# Nanobody variants against a P-II family protein

The target is a nitrogen regulatory protein of the P-II family from Flavobacterium.

Target sequence: MKLILITAISDYQKAIQEVLKKIGVKHYSFHDVHGYTQESQQEIEDNWFGAEIPSTDSVLFHIFLEDTQYDALTEAVQSLNASLDSESKVHVISLKIENHV

Starting nanobody, numbered sequentially like the target: ELQLVESGGGLVQAGGSLTVSCAASGSGGNPIVMGWSRQAPGKERELVAEILGESHKKYADTVKGRFTISRDNAKNTLYLQMNSLKPEDTAMYYCAALVLDRRRLSLVEYWGQGTQVTVSG

Predicted structure:
């Protein structure tokens, strides 16, 4: 069993949920987060007045996933990312679980 | 828009083998899932096999051990190798693909027109 974290801009939430449904993930949680990417050095310097720090509405998924489903998820997300036109991609991180109850 | 065209159906004797193919063409990203469904006369359409990416395969219990799904991404073609065919495998076989719709940011299914497989004997 692995802990899976999925991050993406909020626009991709529905597509991610449909992928999870298709691969048979029955239980997961997710919540809204603020995404941040450091802009170019020039864009940072042009924001001299300390205006509101820009952030992106994003989503973070928490999934406990059996090892047999991980390759399916990885291949599905790779296909999803190949279909996206933007630089903003869906990111998947897997963590090995030492213990759980 | 994705177009799916099946081919390779036909008449085959019971115990025989047949391979059906599905060529995918058109604009859009890579299909996330491709698969085969079948519909016999008077029956509901049933899932036969599907593949996520290149390697994650699922089969209906009625075809396990007899059918093999595969995908050639270089040719953009999906295959179903059918061995040890039985009369109850007689059906119209449909190719399907699950693809991201970039406008809706959701998954959409595309279907082919089907290819007939008839198993006699």
């Amino acid at each position: 069993m692995k802990l899976i974290l999925i991050t993406a801009i909020s626009d991709y939430q529905k597509a991610i949920q449909e992928v999870l449904k298709k691969i048979g993930v029955k239980h997961y949680s997710f919540h809204d987060v603020h995404g941040y990417t450091q802009e170019s050095q020039q864009e940072i310097e042009d924001n001299w007045f300390g205006a509101e720090i820009p952030s992106t509405d994003s989503v973070l998924f928490h999934i406990f996933l059996e090892d047999t489903q991980y390759d399916a998820l990885t291949e599905a997300v790779q296909s999803l990312n190949a279909s996206l036109d933007s630089e903003s991609k869906v990111h998947v991180i897997s963590l090995k679980i030492e213990n759980h109850v | 828009e994705l177009q799916l065209v099946e081919s390779g159906g036909g008449l085959v004797q019971a115990g025989g083998s047949l391979t059906v193919s599905c060529a995918a063409s058109g604009s859009g990203g890579n299909p996330i899932v491709m698969g085969w469904s079948r519909q016999a006369p008077g029956k509901e359409r049933e899932l036969v096999a599907e593949i996520l990416g290149e390697s994650h395969k699922k089969y209906a219990d009625t075809v396990k051990g007899r059918f093999t799904i595969s995908r050639d991404n270089a040719k953009n073609t999906l295959y179903l190798q059918m061995n040890s065919l039985k009369p109850e495998d007689t059906a119209m076989y449909y190719c399907a693909a699950l693809v991201l719709d970039r406008r809706r940011l959701s998954l959409v299914e595309y279907w082919g027109q089907g290819t007939q497989v008839t198993v006699s004997g």

All structures and binding effects here are model predictions, so experiments might show something different.

## Variant 1

The binder's mutations are E to D at position 50 (CDR2) and S to D at position 106 (CDR3). E50 forms a salt bridge with target K22, and S106 rests against target K14. Relative to the starting reference, is this variant predicted to bind more tightly or more loosely?

Result: More loosely. D50 keeps its salt bridge and D106 gains one with target K14, but D106 also sits near the acidic target E18. Repulsion there, or the shorter reach of D50, may be responsible.

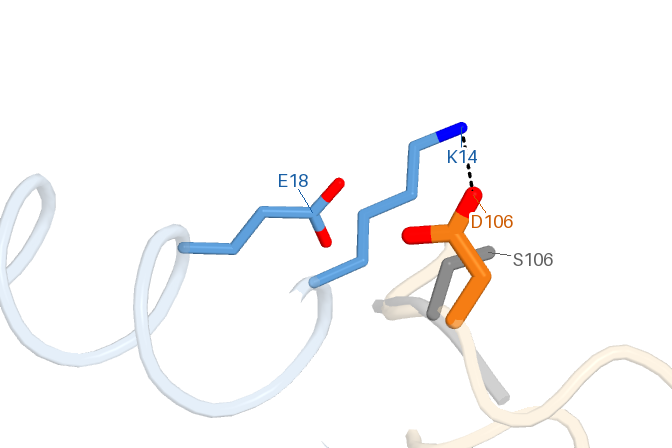
S to D at position 106, with the old side chain gray, the new one orange, and target K14 and E18 blue. In every panel, a dashed line is a polar contact in that particular model; only those that persist from model to model count as bonds in the text.

## Variant 2

Binder L107 in CDR3 lies against target E18 and V19 and makes a backbone hydrogen bond to E18. In what direction, if any, would L to M at position 107 move predicted binding?

Result: Downward. The variant has no reliably predicted pose. Methionine is also hydrophobic, so leucine's branched shape may matter here.

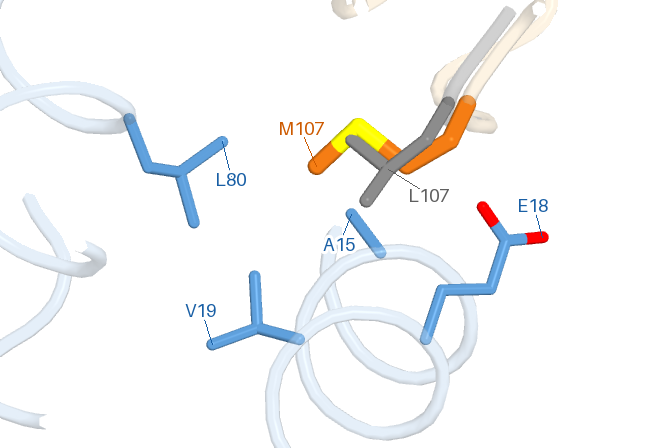
L to M at position 107, with target A15, E18, V19 and L80.

## Variant 3

Binder N30 in CDR1 makes a backbone hydrogen bond to target S83. Does N to P at position 30 enhance predicted affinity over the reference?

Result: Yes, and this variant becomes the reference. P30 keeps the bond and adds packing against target A82. Its ring may also steady the loop by restricting the backbone.

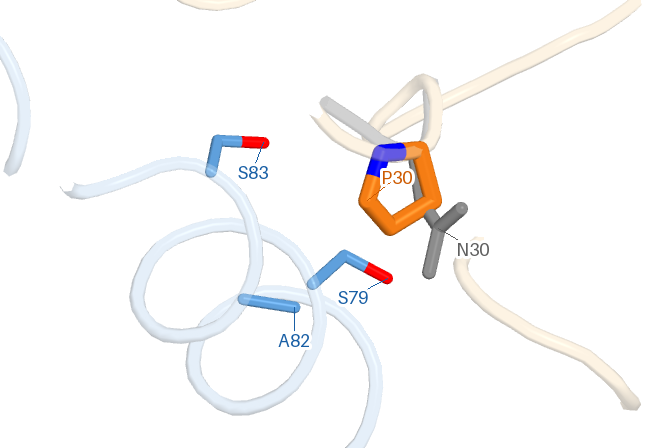
N to P at position 30, with target S79, A82 and S83.

## Variant 4

Consider G to H at position 29 in CDR1, where glycine only grazes target A82 and S83. Does it raise, lower or preserve predicted binding?

Result: It roughly preserves it, and the reference stands. H29 contacts target S83 and hydrogen-bonds to the A82 backbone. Binder P30 and R102 lose interactions with those residues, which may cancel the gain.

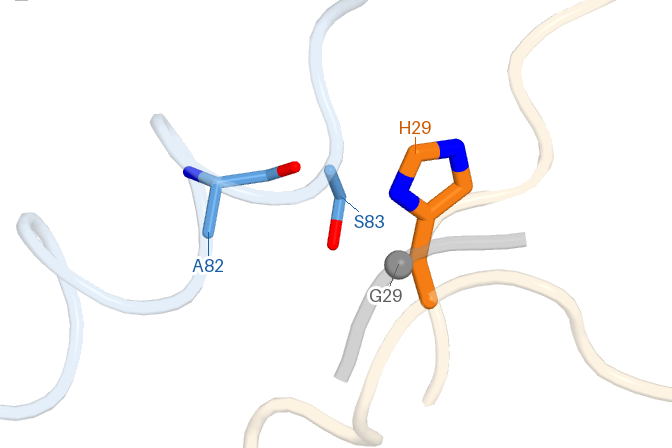
G to H at position 29, with target A82 and S83.

## Variant 5

This variant combines G to Y at position 53 (CDR2) with L to V at position 98 (CDR3). G53 scarcely reaches target E75 and S79, while L98 leans on target K22. Is predicted binding tighter or looser than the reference's?

Result: Far looser. Y53 meets target S79, but V98 has no stable target contact. Added bulk at 53, lost packing at 98, or both could explain the drop.

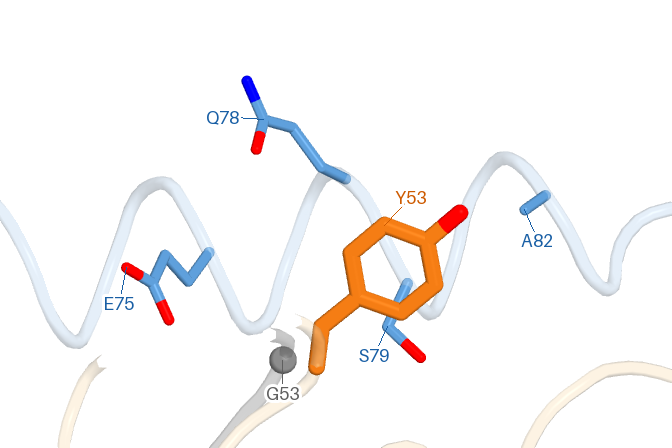
G to Y at position 53, with target E75, Q78, S79 and A82.

## Variant 6

Binder L107 presents a nonpolar surface to target E18 and V19. Which way, if any, would L to N at position 107 move computed binding?

Result: Sharply downward. N107 hydrogen-bonds to target E18 and the A15 backbone but leaves V19, and binder I32, L98 and R102 each give up a packing partner. The new contacts apparently cannot repay the lost packing and the cost of removing water from an amide.

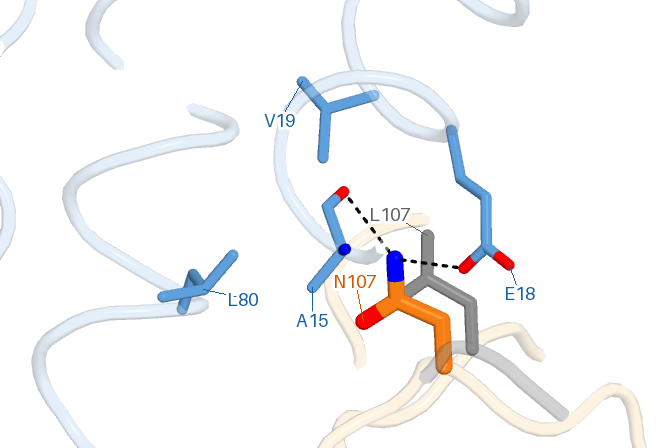
L to N at position 107, with target A15, E18, V19 and L80.

## Variant 7

L to S at position 107 replaces the side chain that touches target E18 and V19. Does this variant show enhanced predicted affinity?

Result: No, greatly diminished. Its placement on the target is uncertain, but serine is probably too small and polar to cover target V19.

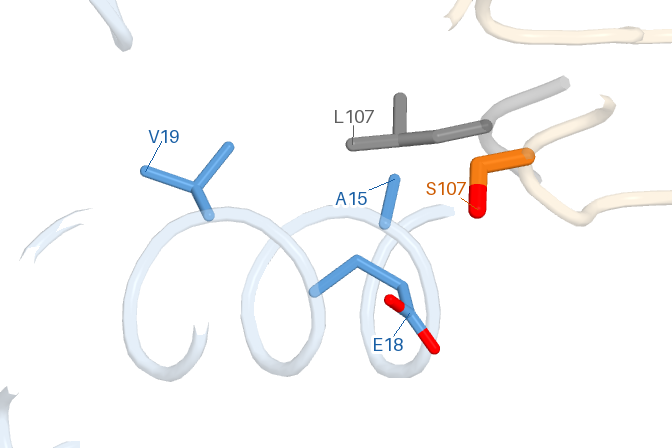
L to S at position 107, with target A15, E18 and V19.

## Variant 8

Consider I to Q at position 32 in CDR1, where isoleucine nestles against target A76, S79 and L80. Does it raise, lower or preserve modelled binding?

Result: It lowers it greatly, and no dependable pose emerges. This largely nonpolar helix face likely offers too few partners for glutamine's amide.

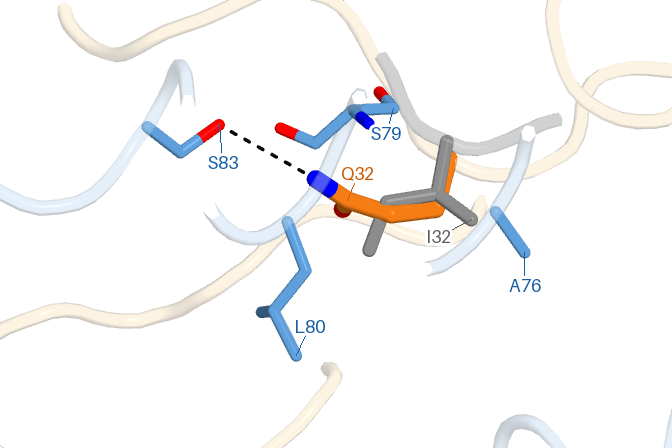
I to Q at position 32, with target A76, S79, L80 and S83.

## Variant 9

Binder S55 in CDR2 hydrogen-bonds to target E75. With S to T at position 55, is the nanobody expected to bind more tightly or more loosely?

Result: Neither, so the reference keeps serine. T55 makes the same bond, suggesting that either hydroxyl serves and the extra methyl adds little.

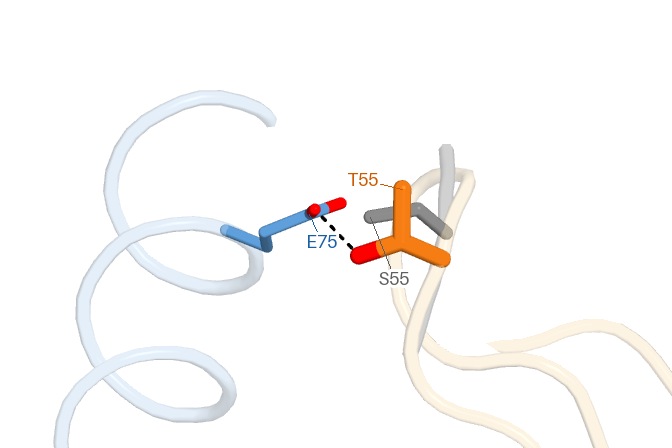
S to T at position 55, with target E75.

## Variant 10

Binder G29 makes only glancing contact with target A82 and S83. In what direction, if any, would G to T at position 29 move predicted binding?

Result: It stays about level, and the reference is unchanged. T29 settles against target S83 while binder P30 loses target A82, plausibly an even trade.

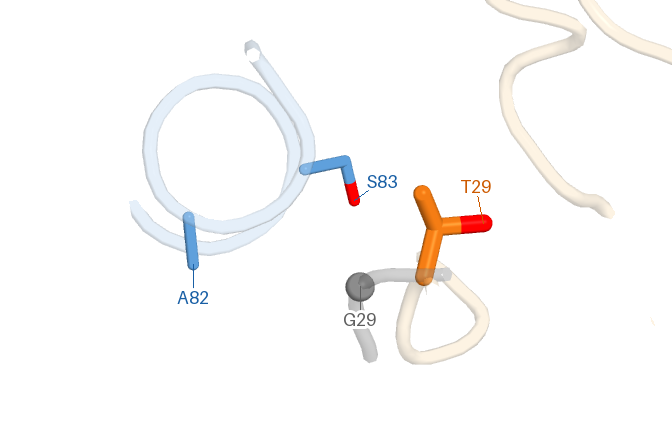
G to T at position 29, with target A82 and S83.

## Variant 11

L to R at position 107 puts a positive charge where leucine contacts target E18 and V19. Is predicted affinity enhanced over the reference?

Result: No, greatly diminished. Pairing with target E18 might seem attractive, but no trustworthy pose supports it. A long, charged side chain probably fits poorly against target V19.

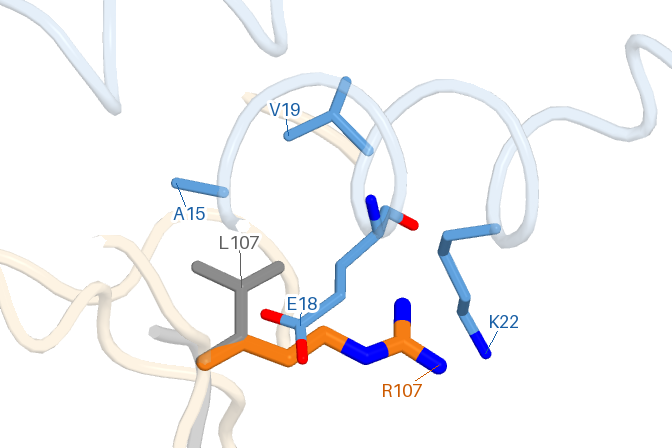
L to R at position 107, overlaid on the reference's pose, with target A15, E18, V19 and K22.

## Variant 12

Consider G to V at position 29 with L to F at position 100 (CDR3). G29 brushes target A82 and S83, and L100 sits against target L80, S83 and L84. Does the pair raise, lower or preserve predicted binding?

Result: It raises it, and both mutations enter the reference. F100 keeps leucine's partners and extends to target Y12 and A15, while V29 touches target S83. The ring may fill a hydrophobic space between the helices, although this variant cannot separate the two mutations.

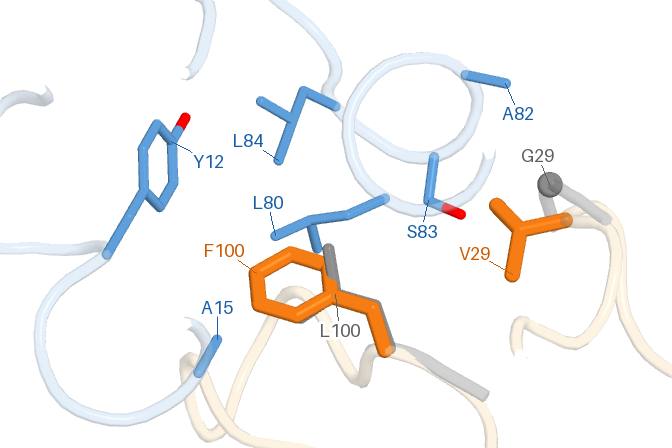
L to F at position 100 and G to V at position 29, with target Y12, A15, L80, A82, S83 and L84.

## Variant 13

The mutations are G to S at position 53 and S to G at position 55. G53 skims target E75 and S79, and S55 hydrogen-bonds to E75. Is computed binding tighter or looser than the reference's?

Result: Far looser. S53 still hardly touches the target, and G55 bonds to target E75 only through backbone. The missing hydroxyl may matter, or the loop may need glycine at 53, which variant 5 also replaces.

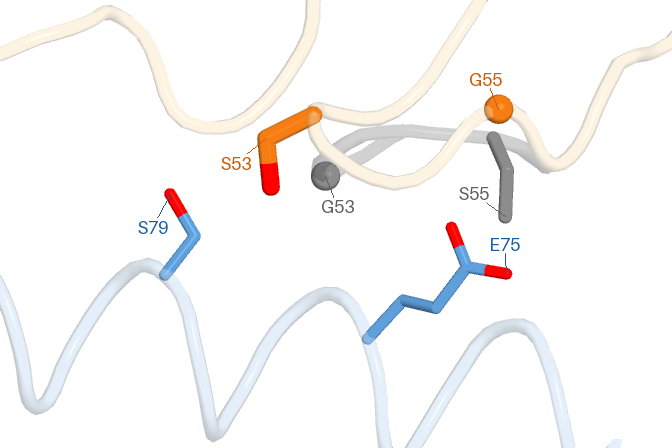
G to S at position 53 and S to G at position 55, with target E75 and S79.

## Variant 14

In CDR3, F100 spans target Y12, A15, L80, S83 and L84, and L105 touches target D11. Which way, if any, would F to L at position 100 with L to N at position 105 move predicted binding?

Result: Downward. L100 reaches only target L80 and S83, while N105 adds contact with target Y12 and a backbone hydrogen bond with A15. Losing the ring is a plausible cause, but the polar substitution at 105 may contribute.

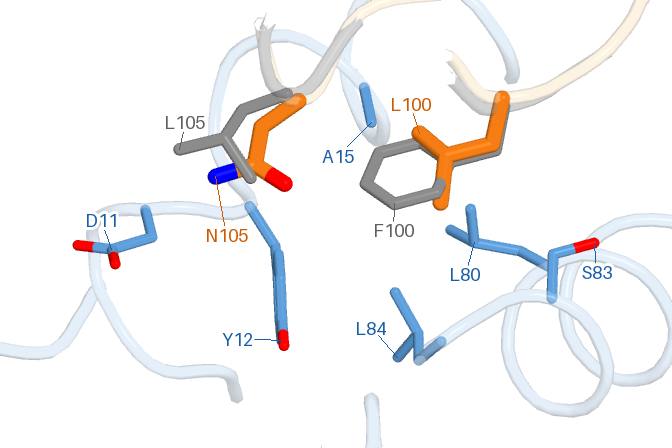
F to L at position 100 and L to N at position 105, with target D11, Y12, A15, L80, S83 and L84.

## Variant 15

Binder L52 in CDR2 rests on target A72 and A76. Does L to Y at position 52 enhance predicted affinity?

Result: Yes, and this variant becomes the reference. Y52 contacts target I23 and A72, binder H56 gains target D71, and binder P30 regains target A82. The larger ring may bridge the target helices more effectively.

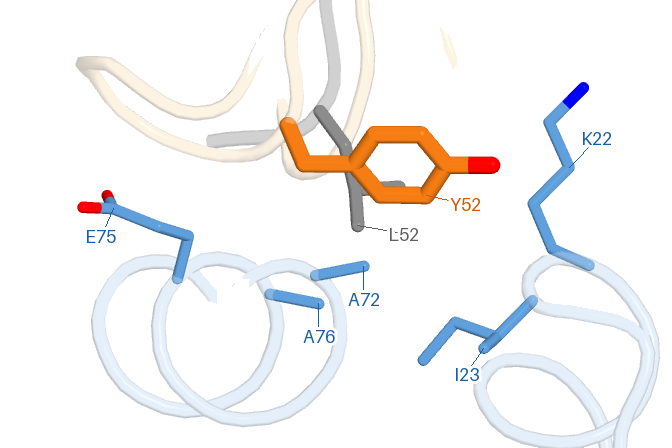
L to Y at position 52, with target K22, I23, A72, E75 and A76.

## Variant 16

Consider L to H at position 107, where leucine still lies against target E18 and V19. Does it raise, lower or preserve modelled binding?

Result: It lowers it. H107 touches target A15 and hydrogen-bonds to E18 but gives up V19. As with asparagine, a polar bond seems a poor exchange for hydrophobic fit.

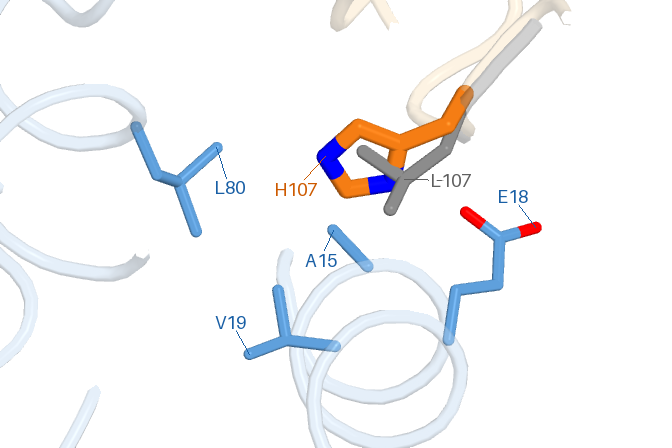
L to H at position 107, with target A15, E18, V19 and L80.

## Variant 17

This variant pairs V to G at position 29 with V to A at position 99 (CDR3). V29 contacts target S83, while V99 has no consistent target partner. Is predicted binding tighter or looser?

Result: Neither, and the reference stands. G29 only grazes the target, and A99 still makes no lasting contact. This suggests that F100 supplies most of the gain in variant 12.

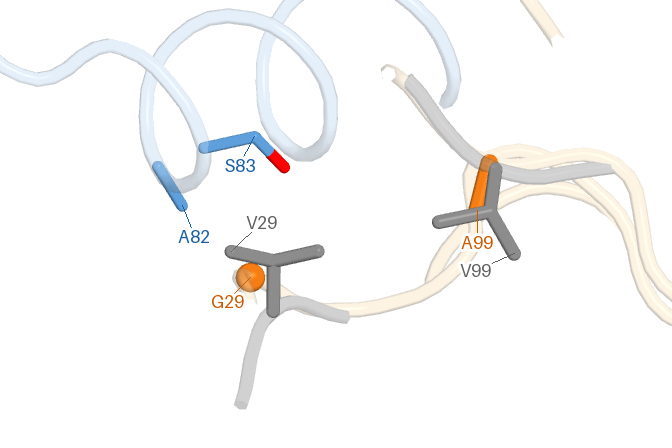
V to G at position 29 and V to A at position 99, with target A82 and S83.

## Variant 18

Binder S106 sits against target K14. In what direction, if any, would S to Y at position 106 move predicted binding?

Result: Downward. Y106 loses target K14 and merely brushes A15 and E18. Together with variant 1, this hints that a small, uncharged residue fits best.

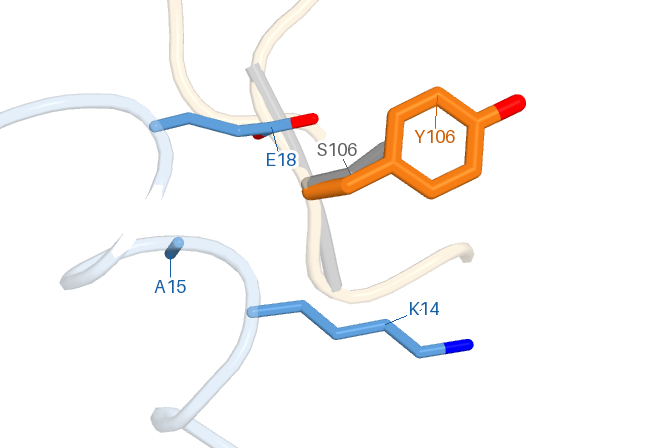
S to Y at position 106, with target K14, A15 and E18.

## What the predictions favor

The best design is variant 15, predicted to bind far better than the start. It carries G to V at position 29, N to P at position 30, L to Y at position 52 and L to F at position 100.

Final sequence: ELQLVESGGGLVQAGGSLTVSCAASGSGVPPIVMGWSRQAPGKERELVAEIYGESHKKYADTVKGRFTISRDNAKNTLYLQMNSLKPEDTAMYYCAALVFDRRRLSLVEYWGQGTQVTVSG

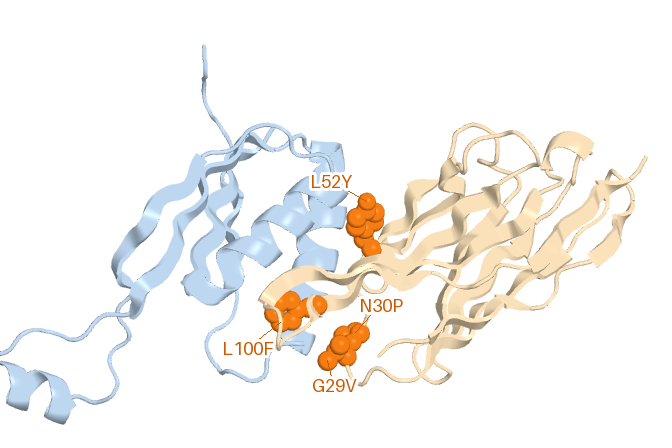
The final complex, with the target pale blue, the binder pale orange and side chains that differ from the start as orange spheres.

The predictions favor closely fitted hydrophobic side chains against the target's helices. Binder L107 on target E18 and V19 outperforms every replacement tried, and I32 suits target A76, S79 and L80 far better than glutamine does. Tyrosine is favored at 52, proline at 30, and probably phenylalanine at 100.

Around this core, the modelled interface keeps salt bridges from binder E50 to target K22 and from binder R102 to target D85, plus a hydroxyl at 55 for target E75. Position 29 tolerates varied side chains.

The predictions argue against polar residues at 32 or 107, even where they add hydrogen bonds, and against bulk at 106. Replacing G53, shortening L98 and placing an acid near target E18 also look risky, though that evidence comes only from paired mutations.